Nanobody substitutions against Gemella endonuclease III

The target is endonuclease III from Gemella.

Target sequence: MTGLTNKKLNEKAKKVSKYLDRVFPNVECELNFSNNLELIIAVLLSAQCKDEYVNRATVGLFEKYKTIDDYADAKVNDIEKLIKSLGLYKAKSKNIVGMANMLRDVYDYKIPQTREELIKLPGVGRKTANVVLSVGFGIPAIAVDTHVERVTKLMGLVDMNATPLEVEKKLMEIFPMKDWGKIHHQLIHLGRYKLPARGEKDTDPELERLLIE

Starting nanobody, numbered sequentially along the chain: EVQLVESGGGVVQPGGSLRLSCAASGFTFSDYTMYWYRQAAGIERELIASIAPLGTTAYVKSVKGRFTISRDNSENTMYLQMNSLRAEDTGLYYCAKLRRPGYYYNPYLGNENLYWGQGTLVTVSS

Here is the predicted structure of the unmutated complex.
Amino acid sequence: MTGLTNKKLNEKAKKVSKYLDRVFPNVECELNFSNNLELIIAVLLSAQCKDEYVNRATVGLFEKYKTIDDYADAKVNDIEKLIKSLGLYKAKSKNIVGMANMLRDVYDYKIPQTREELIKLPGVGRKTANVVLSVGFGIPAIAVDTHVERVTKLMGLVDMNATPLEVEKKLMEIFPMKDWGKIHHQLIHLGRYKLPARGEKDTDPELERLLIE
Amino acid sequence: EVQLVESGGGVVQPGGSLRLSCAASGFTFSDYTMYWYRQAAGIERELIASIAPLGTTAYVKSVKGRFTISRDNSENTMYLQMNSLRAEDTGLYYCAKLRRPGYYYNPYLGNENLYWGQGTLVTVSS
């Protein structure tokens, strides 16, 4: 609160939202999935991994495994062979089978719809849970990944020393609840395509003003 | 054909209560997250509450603790219990659902991803 007042932060958030609506009007989740089981698996696989590589690996995976029972009964080594191109593939494979067993045995074949229950699933952290809530169920949530954290700090919307949880809470304060899912994906695109951590930035006068204010 | 029909609106004094209903048909109600929006005169519709298929709720700060969203999947009906009503709660109240099942939700198409009811008017005045 020592930088901008809450009133000024809310006004800046409105300007940022208007800018993002103009430059990223139709962004979507870039992971490929056809249902919420595929969604939670794809998000789990995306940890420390580009969505492009996850999407390549899930072609074979989602062809072979369709249901919770398919994954729960799978041999971990068989899943490893299908996703070995991804980082952490041994841990990810173990988590997929473990998650499917919990969905079958504890949750009666239903993916939980609270953050508290989702994080009990193997390999599911707060970021993954928020994506599943927002993308899979339309429950208002903001997931904070490295892009969201970096660009919101660059734009002065959150403190430079904020933890991911503090970033999440601040964004929920300054953006309307109806926009949380939209803002999440727009901020990712801002960080990927206009304000990358490495390489050339693609700025414009409006974005430059937002970065300075 | 998707139909969402709100009822239960009316005139009430400050501090009073109302219960809104949204009767749903034309889709598998139990598969969808449902929403209540409100619209005061001269402003855009505001999302105020949501309820997921298995009952998880979310509320904006201005209604949290005063309003309770609920659903009865066996009767294809969503409810909004509104307590401790204030003058600023006056407006048209709409129920809404995603055009697609929850796991196909696309938050970036804004209100184009939603089907809307016709609205029910709530007036809080002395």
């Amino acid at each position: 609160m020592t930088g901008l007042t809450n009133k000024k932060l809310n006004e800046k958030a409105k300007k940022v939202s208007k800018y993002l609506d103009r430059v990223f009007p139709n962004v979507e989740c870039e992971l490929n999935f056809s249902n919420n089981l595929e969604l939670i698996i794809a998000v789990l696989l995306s940890a420390q991994c580009k969505d492009e590589y996850v999407n390549r690996a899930t072609v074979g995976l989602f062809e072979k495994y369709k249901t919770i029972d398919d994954y729960a009964d799978a041999k971990v080594n068989d899943i490893e062979k299908l996703i070995k191109s991804l980082g952490l593939y041994k841990a990810k494979s173990k988590n997929i089978v473990g998650m499917a067993n919990m969905l079958r045995d504890v949750y009666d074949y239903k993916i939980p719809q609270t953050r508290e229950e989702l994080i009990k699933l193997p390999g599911v952290g707060r970021k993954t849970a928020n994506v599943v809530l927002s993308v899979g169920f339309g429950i208002p949530a903001i997931a904070v990944d490295t892009h969201v954290e970096r660009v919101t700090k660059l734009m002065g919307l959150v403190d430079m020393n904020a933890t991911p949880l503090e970033v999440e809470k601040k964004l929920m304060e300054i953006f309307p609840m109806k926009d949380w899912g939209k803002i999440h994906h727009q901020l990712i695109h801002l960080g990927r395509y206009k304000l990358p951590a490495r390489g050339e930035k693609d700025t414009d006068p409006e974005l430059e003003r937002l970065l300075i204010e | 054909e998707v139909q969402l029909v709100e009822s239960g609106g009316g005139v009430v004094q400050p501090g009073g209560s109302l219960r809104l209903s949204c009767a749903a048909s034309g889709f598998t109600f139990s598969d969808y997250t449902m929403y209540w929006y409100r619209q005061a005169a001269g402003i855009e519709r505001e999302l105020i509450a949501s309820i997921a298929p298995l009952g998880t709720t979310a509320y904006v700060k201005s209604v949290k603790g005063r309003f309770t969203i609920s659903r009865d999947n066996s009767e294809n009906t969503m409810y909004l219990q509104m307590n401790s009503l204030r003058a600023e709660d006056t407006g048209l109240y709409y129920c809404a659902k995603l055009r697609r099942p929850g796991y196909y939700y696309n938050p970036y198409l804004g209100n184009e991803n939603l089907y809307w009811g016709q609205g029910t008017l709530v007036t809080v005045s002395s």

All structures and binding effects here are inferred by computation rather than measured.

1. Is predicted binding tighter, looser or the same with P53Y in CDR2? Result: Much looser. The binder's proline only grazes target Q113, and with tyrosine the design has no reliable placement. The loop may need proline's rigidity, or lack room for a large ring.

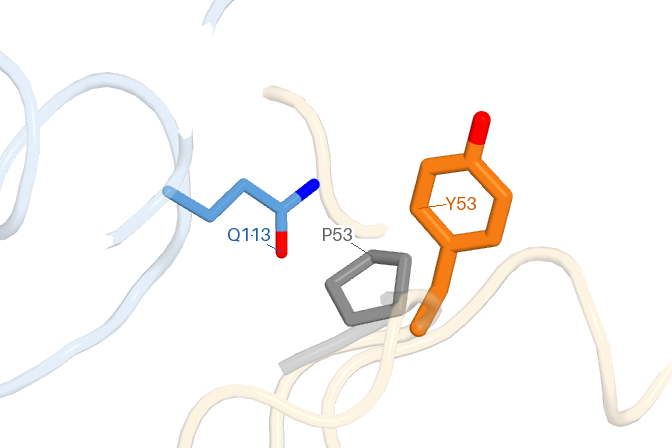
P53Y beside target Q113, with the old side chain gray, the new one orange and the target blue. Dashes in these pictures mark polar contacts in a single prediction; the text counts only contacts that most of the models share.

2. Does T56K in CDR2 qualify as an improvement? Result: It does not; predicted binding falls sharply. Threonine rests against target Q113 and hydrogen-bonds to its backbone, whereas lysine yields no convincing complex. A long, charged chain probably cannot replace that short-range bond.

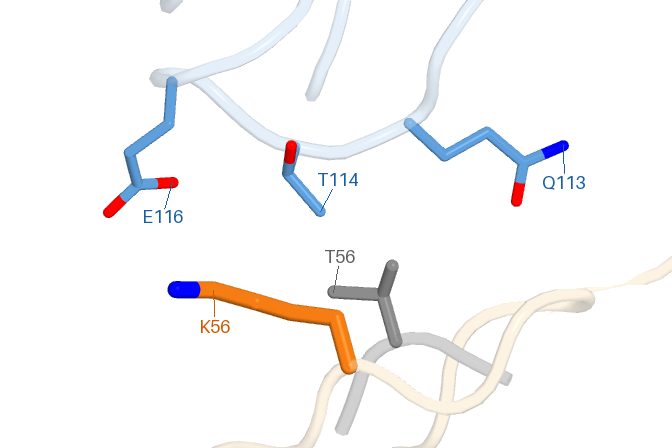
T56K with target Q113, T114 and E116.

3. Is modelled binding impaired by Y35S in CDR1? Result: Yes, severely. Tyrosine hydrogen-bonds to the backbone of target G138, and the serine design has no dependable pose. Serine keeps a hydroxyl but is presumably too short to reach.

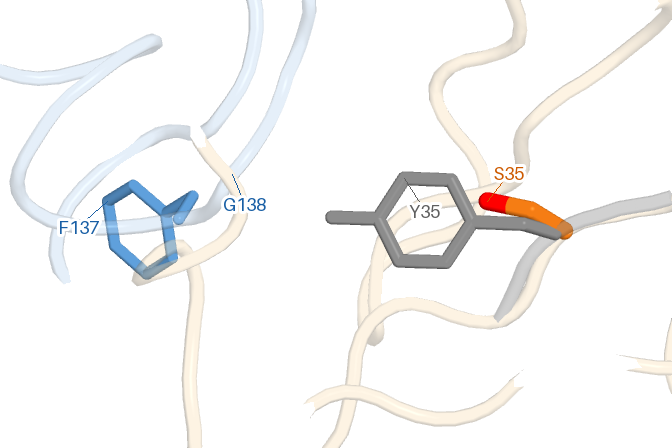
Y35S laid onto the parent's pose, with target F137 and G138.

4. What is the predicted verdict on G102P in CDR3: tighter, looser or the same? Result: Tighter, and this design becomes the parent sequence. Glycine brushes target G136, while proline has no consistent partner. Binder A58 and Y105 lose their packing with target P140 and G138, and binder Y104 loses its bond to the backbone of target S34. The contacts do not explain the gain; proline may stiffen the loop in a useful shape.

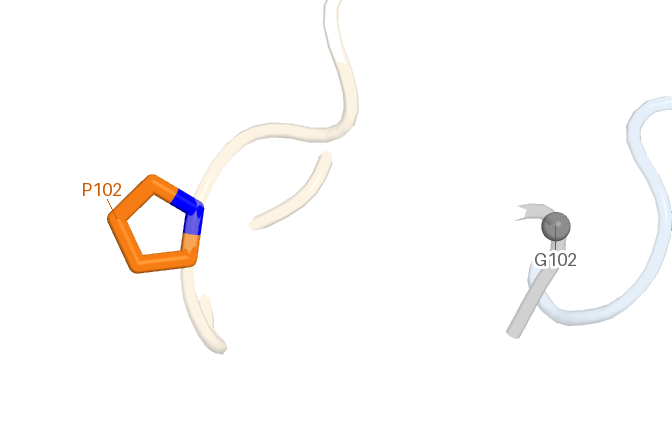
G102P, with the old binder laid onto the new pose.

5. If only gains in binding count, does T33N in CDR1 qualify? Result: No; predicted binding drops steeply. Threonine hydrogen-bonds to the backbone of target F137, and asparagine leaves no credible binding pose. Polarity alone appears insufficient here.

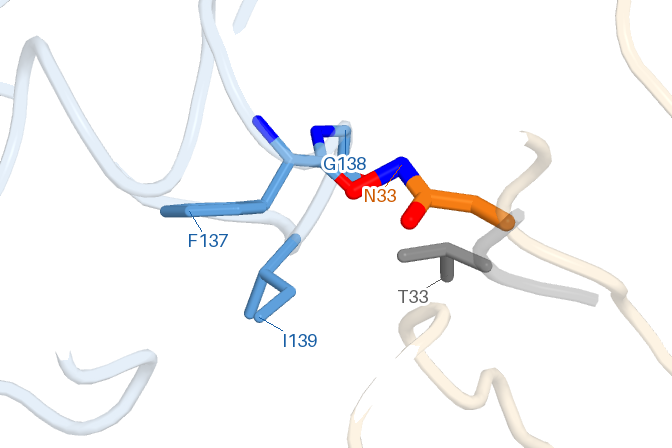
T33N with target F137, G138 and I139.

6. Does L98A in CDR3 impair predicted binding? Result: Yes, greatly. Leucine makes only marginal contact with target G138, yet the alanine design cannot be placed reliably. So light a contact hardly explains the loss; leucine's bulk may support the binder's own loop.

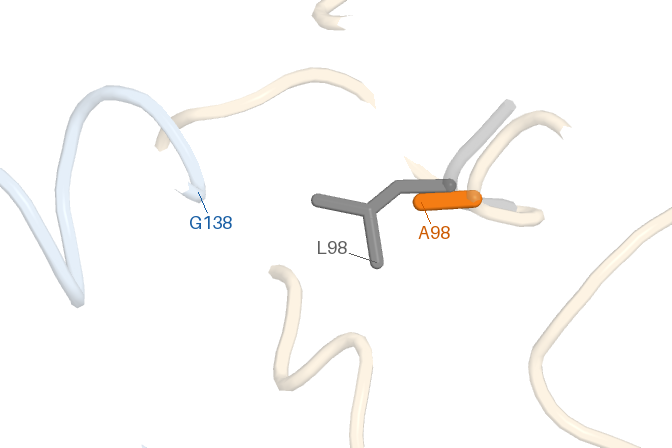
L98A beside target G138.

7. Does L109I in CDR3 leave modelled binding tighter, looser or the same? Result: Looser. Both residues lie against target K178, but only leucine forms a main-chain hydrogen bond with its backbone. Isoleucine's branching near the main chain may disturb that geometry. Added packing of binder A58 with target P140, and binder Y103 with target N35, does not compensate.

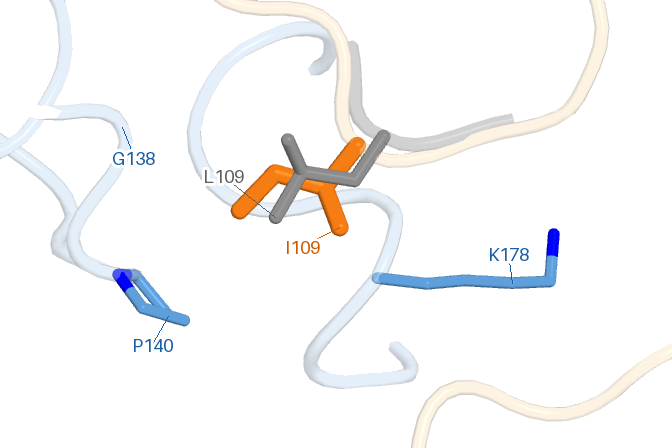
L109I with target G138, P140 and K178.

8. Does T33V in CDR1 count as an improvement? Result: No; predicted binding is far weaker. Valine merely skims target F137, G138 and I139, losing the bond to the F137 backbone, and binder Y103 stops resting against target S34. Valine has nearly threonine's shape, which points to the missing hydroxyl as the cause.

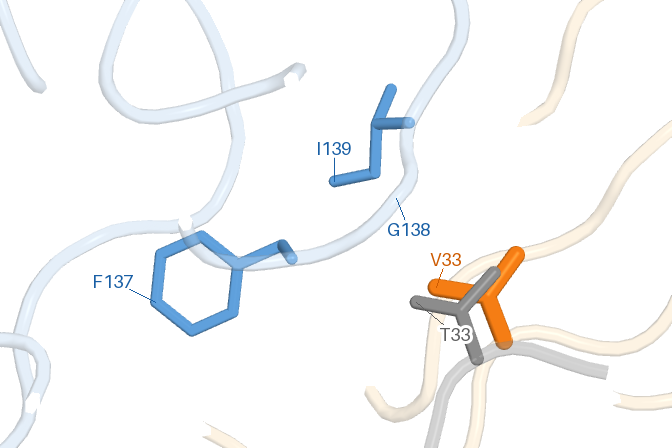
T33V with target F137, G138 and I139.

9. Is computed binding impaired by L109D in CDR3? Result: Yes, impaired. The packing and backbone bond with target K178 give way to a faint contact with target N26, although binder A58 and Y103 gain the same contacts as in design 7. A negative charge seems no substitute for leucine's nonpolar fit against the lysine.

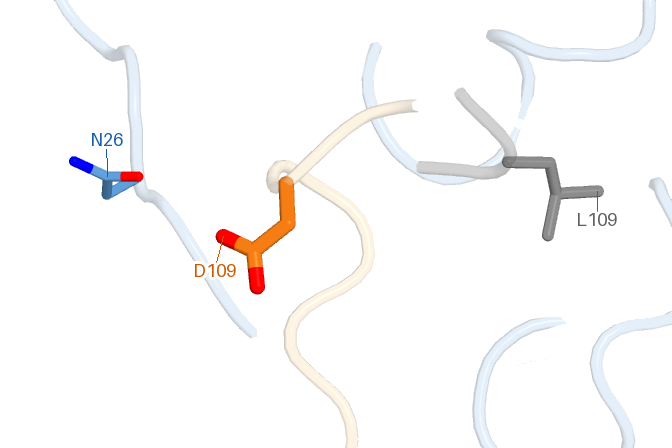
L109D near target N26, with the old binder laid onto the new pose.

10. Tighter, looser or the same: what is predicted for Y104F in CDR3? Result: About the same, and the parent sequence stays. Tyrosine grazes target E28, phenylalanine grazes target S34, and binder Y103 gains contact with target N35. The hydroxyl appears dispensable in this parent.

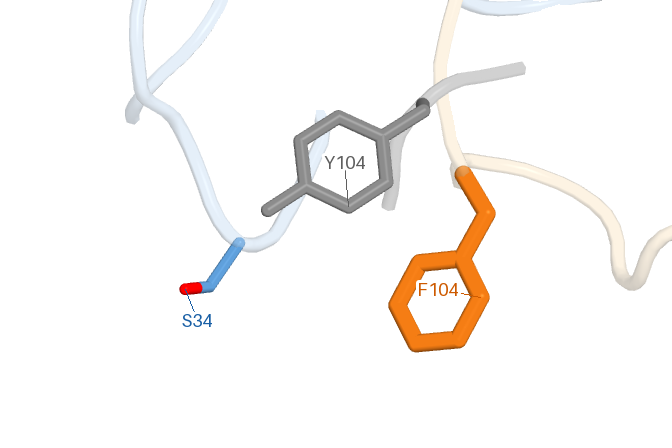
Y104F near target S34, with the old binder laid onto the new pose.

11. With a budget only for improvements, does L109K in CDR3 qualify? Result: It does not; predicted binding goes down. Lysine gives up both interactions with target K178 and only brushes target E28, perhaps partly because like charges repel. New packing of binder A58, P102 and Y103 against target P140, F137 and N35, respectively, fails to offset this.

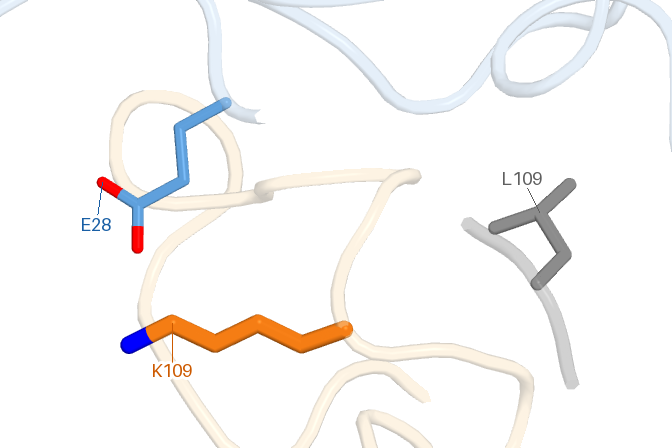
L109K near target E28, with the old binder laid onto the new pose.

12. Is T33I in CDR1 expected to impair binding? Result: Yes, severely, and no trustworthy pose emerges. Isoleucine is branched like threonine, but it is bulkier and has no hydroxyl for the backbone of target F137, which likely accounts for the loss.

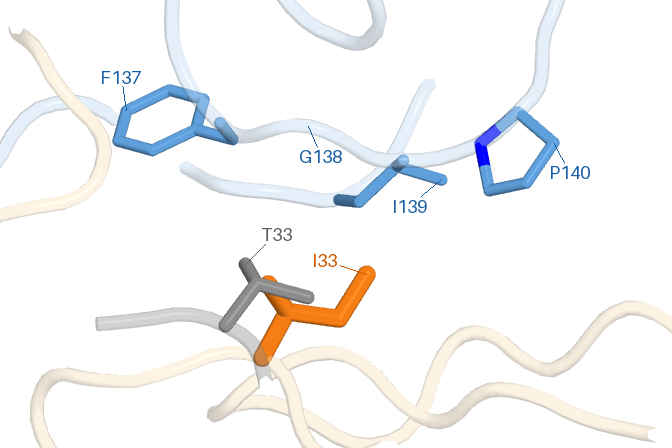
T33I with target F137, G138, I139 and P140.

13. Is modelled binding tighter, looser or the same with Y104I in CDR3? Result: About the same, so the substitution is not kept. A glancing contact with target E28 becomes one with target F33, and binder Y103 loses its packing against target S34. Even the aromatic ring at binder position 104 seems unnecessary.

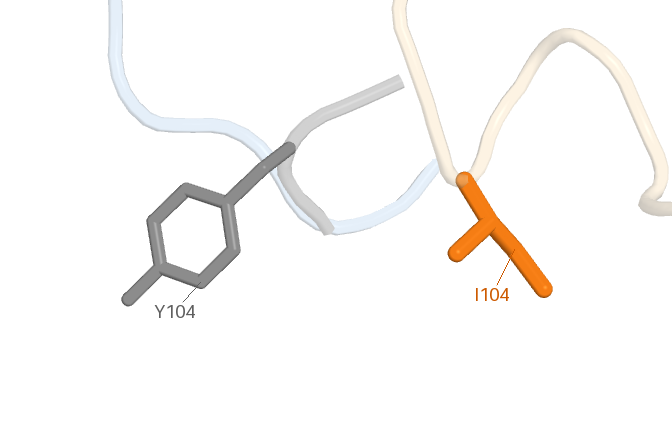
Y104I, with the old binder laid onto the new pose.

14. Does T33Q in CDR1 qualify as a gain? Result: No; computed binding falls sharply, with no reliable complex. Glutamine can form hydrogen bonds, but its longer amide presumably cannot meet the backbone of target F137 as threonine's hydroxyl does.

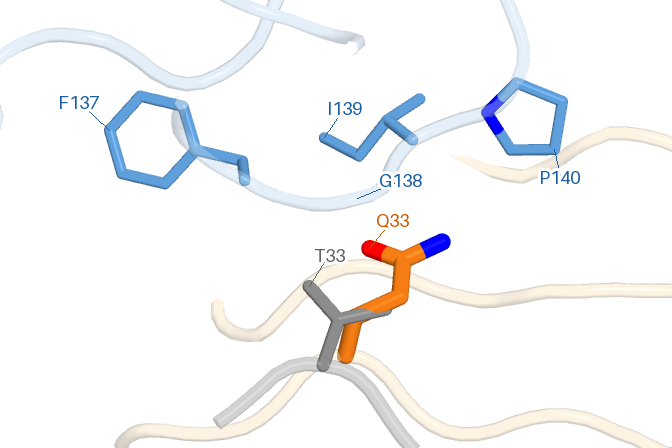
T33Q with target F137, G138, I139 and P140.

15. Is predicted binding impaired by Y108E in CDR3? Result: Yes, impaired. Tyrosine lies against target D179 and K182, whereas glutamate only skims target P25, N26 and K182. Binder A52 and T56 gain packing with target Q113, and binder A58 with target P140, without making up the difference. The ring's broad surface is probably missed, and target D179 may repel the new charge.

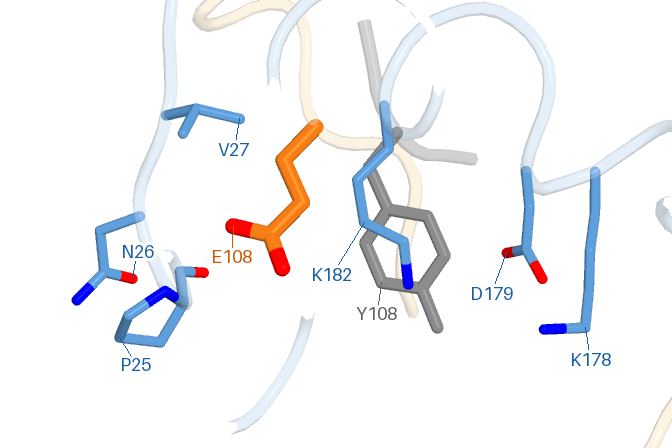
Y108E with target P25, N26, V27, K178, D179 and K182.

16. What is the computed verdict on L109H in CDR3: tighter, looser or the same? Result: Looser. Histidine trades the packing and backbone bond with target K178 for slight contact with target P25 and N26, while binder Y103 gains contacts with target N35 and N36. A polar ring apparently fits this spot less well than leucine.

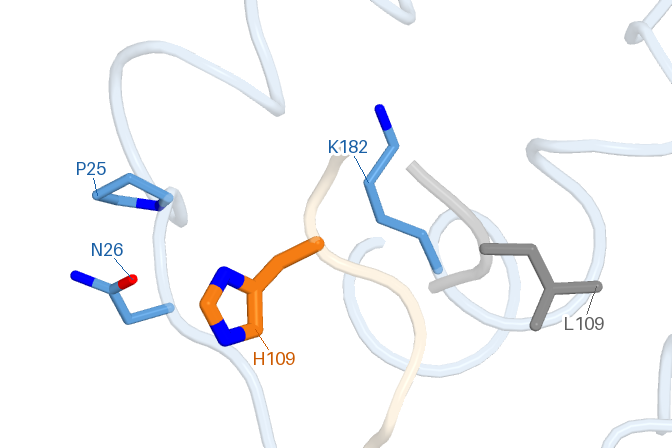
L109H near target P25, N26 and K182, with the old binder laid onto the new pose.

17. If only improvements are kept, does A58V in CDR2 qualify? Result: It does; predicted binding goes up, and this design becomes the parent sequence. Alanine scarcely reaches target P140 and M177, while valine sits against both, its extra methyl groups plausibly filling a hydrophobic gap. Binder S50 also gains packing with target P140, and binder P102 with target F137 and G138.

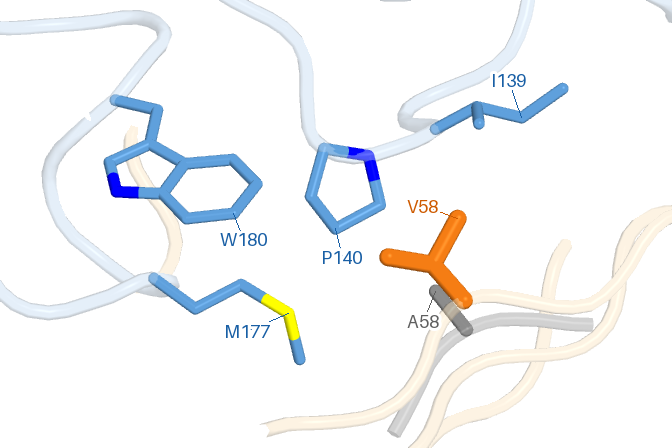
A58V with target I139, P140, M177 and W180.

18. Is modelled binding impaired by P107G in CDR3? Result: Not at all; it is greatly enhanced in the prediction, and the substitution is kept. Proline brushes target S134 and V135, and glycine adds only light contact with target G181 and K182. However, binder N106 now lies against target C29 and bonds through its backbone to target H185, while binder P53 settles against target Q113. Glycine's flexibility may let its neighbour seat better, outweighing the loss of binder L109's backbone bond to target K178.

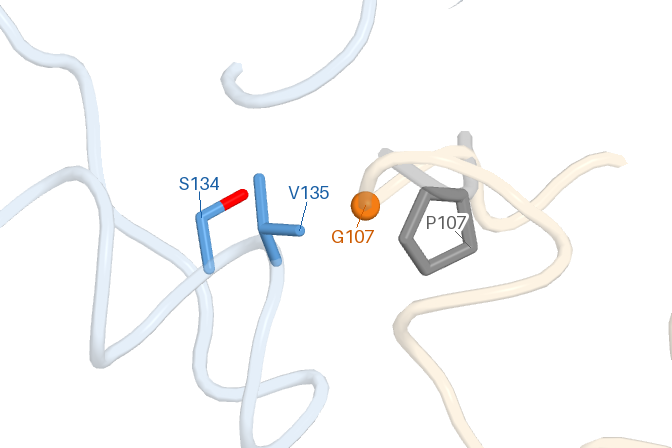
P107G with target S134 and V135.

The best design overall combines G102P, A58V and P107G, has a confidently modelled interface, and is predicted to bind far better than the start.

Final sequence: EVQLVESGGGVVQPGGSLRLSCAASGFTFSDYTMYWYRQAAGIERELIASIAPLGTTVYVKSVKGRFTISRDNSENTMYLQMNSLRAEDTGLYYCAKLRRPPYYYNGYLGNENLYWGQGTLVTVSS

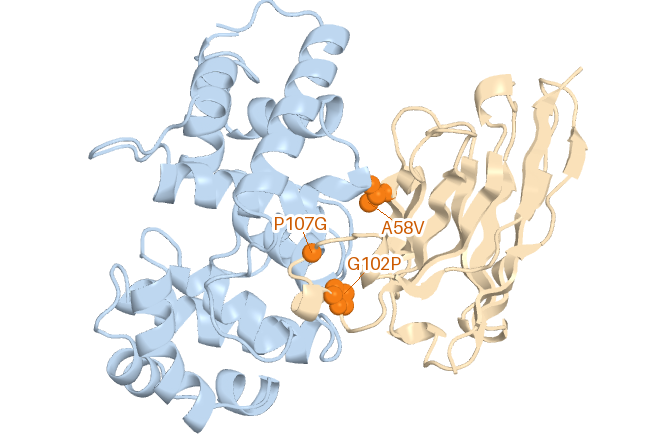
The final complex, with the target pale blue, the binder pale orange and the side chains changed by A58V, G102P and P107G as orange spheres.

The predictions favor a binder that hydrogen-bonds to the backbone of the target's loops. Binder T33, Y35 and T56 place hydroxyls at target F137, G138 and Q113, respectively, and position 33 accepts neither the amides nor the nonpolar residues tried. In the final CDR3, Y103 bonds to target S34 and V135, N106 to target V27, C29 and H185, and Y108 to target V27, although positions 103 and 106 are never varied.

They also favor nonpolar cover for target P140 and M177, with valine preferred over alanine at binder position 58. In CDR3 they prefer proline at 102 and glycine at 107, suggesting that rigidity helps at one point and freedom at another. Binder position 104 tolerates phenylalanine or isoleucine without benefit.

They disfavor tyrosine at binder position 53, lysine at 56, serine at 35, alanine at 98, glutamate at 108 and every replacement tried for L109. As binder P53 and L98 show, a residue with little target contact is not necessarily free to change.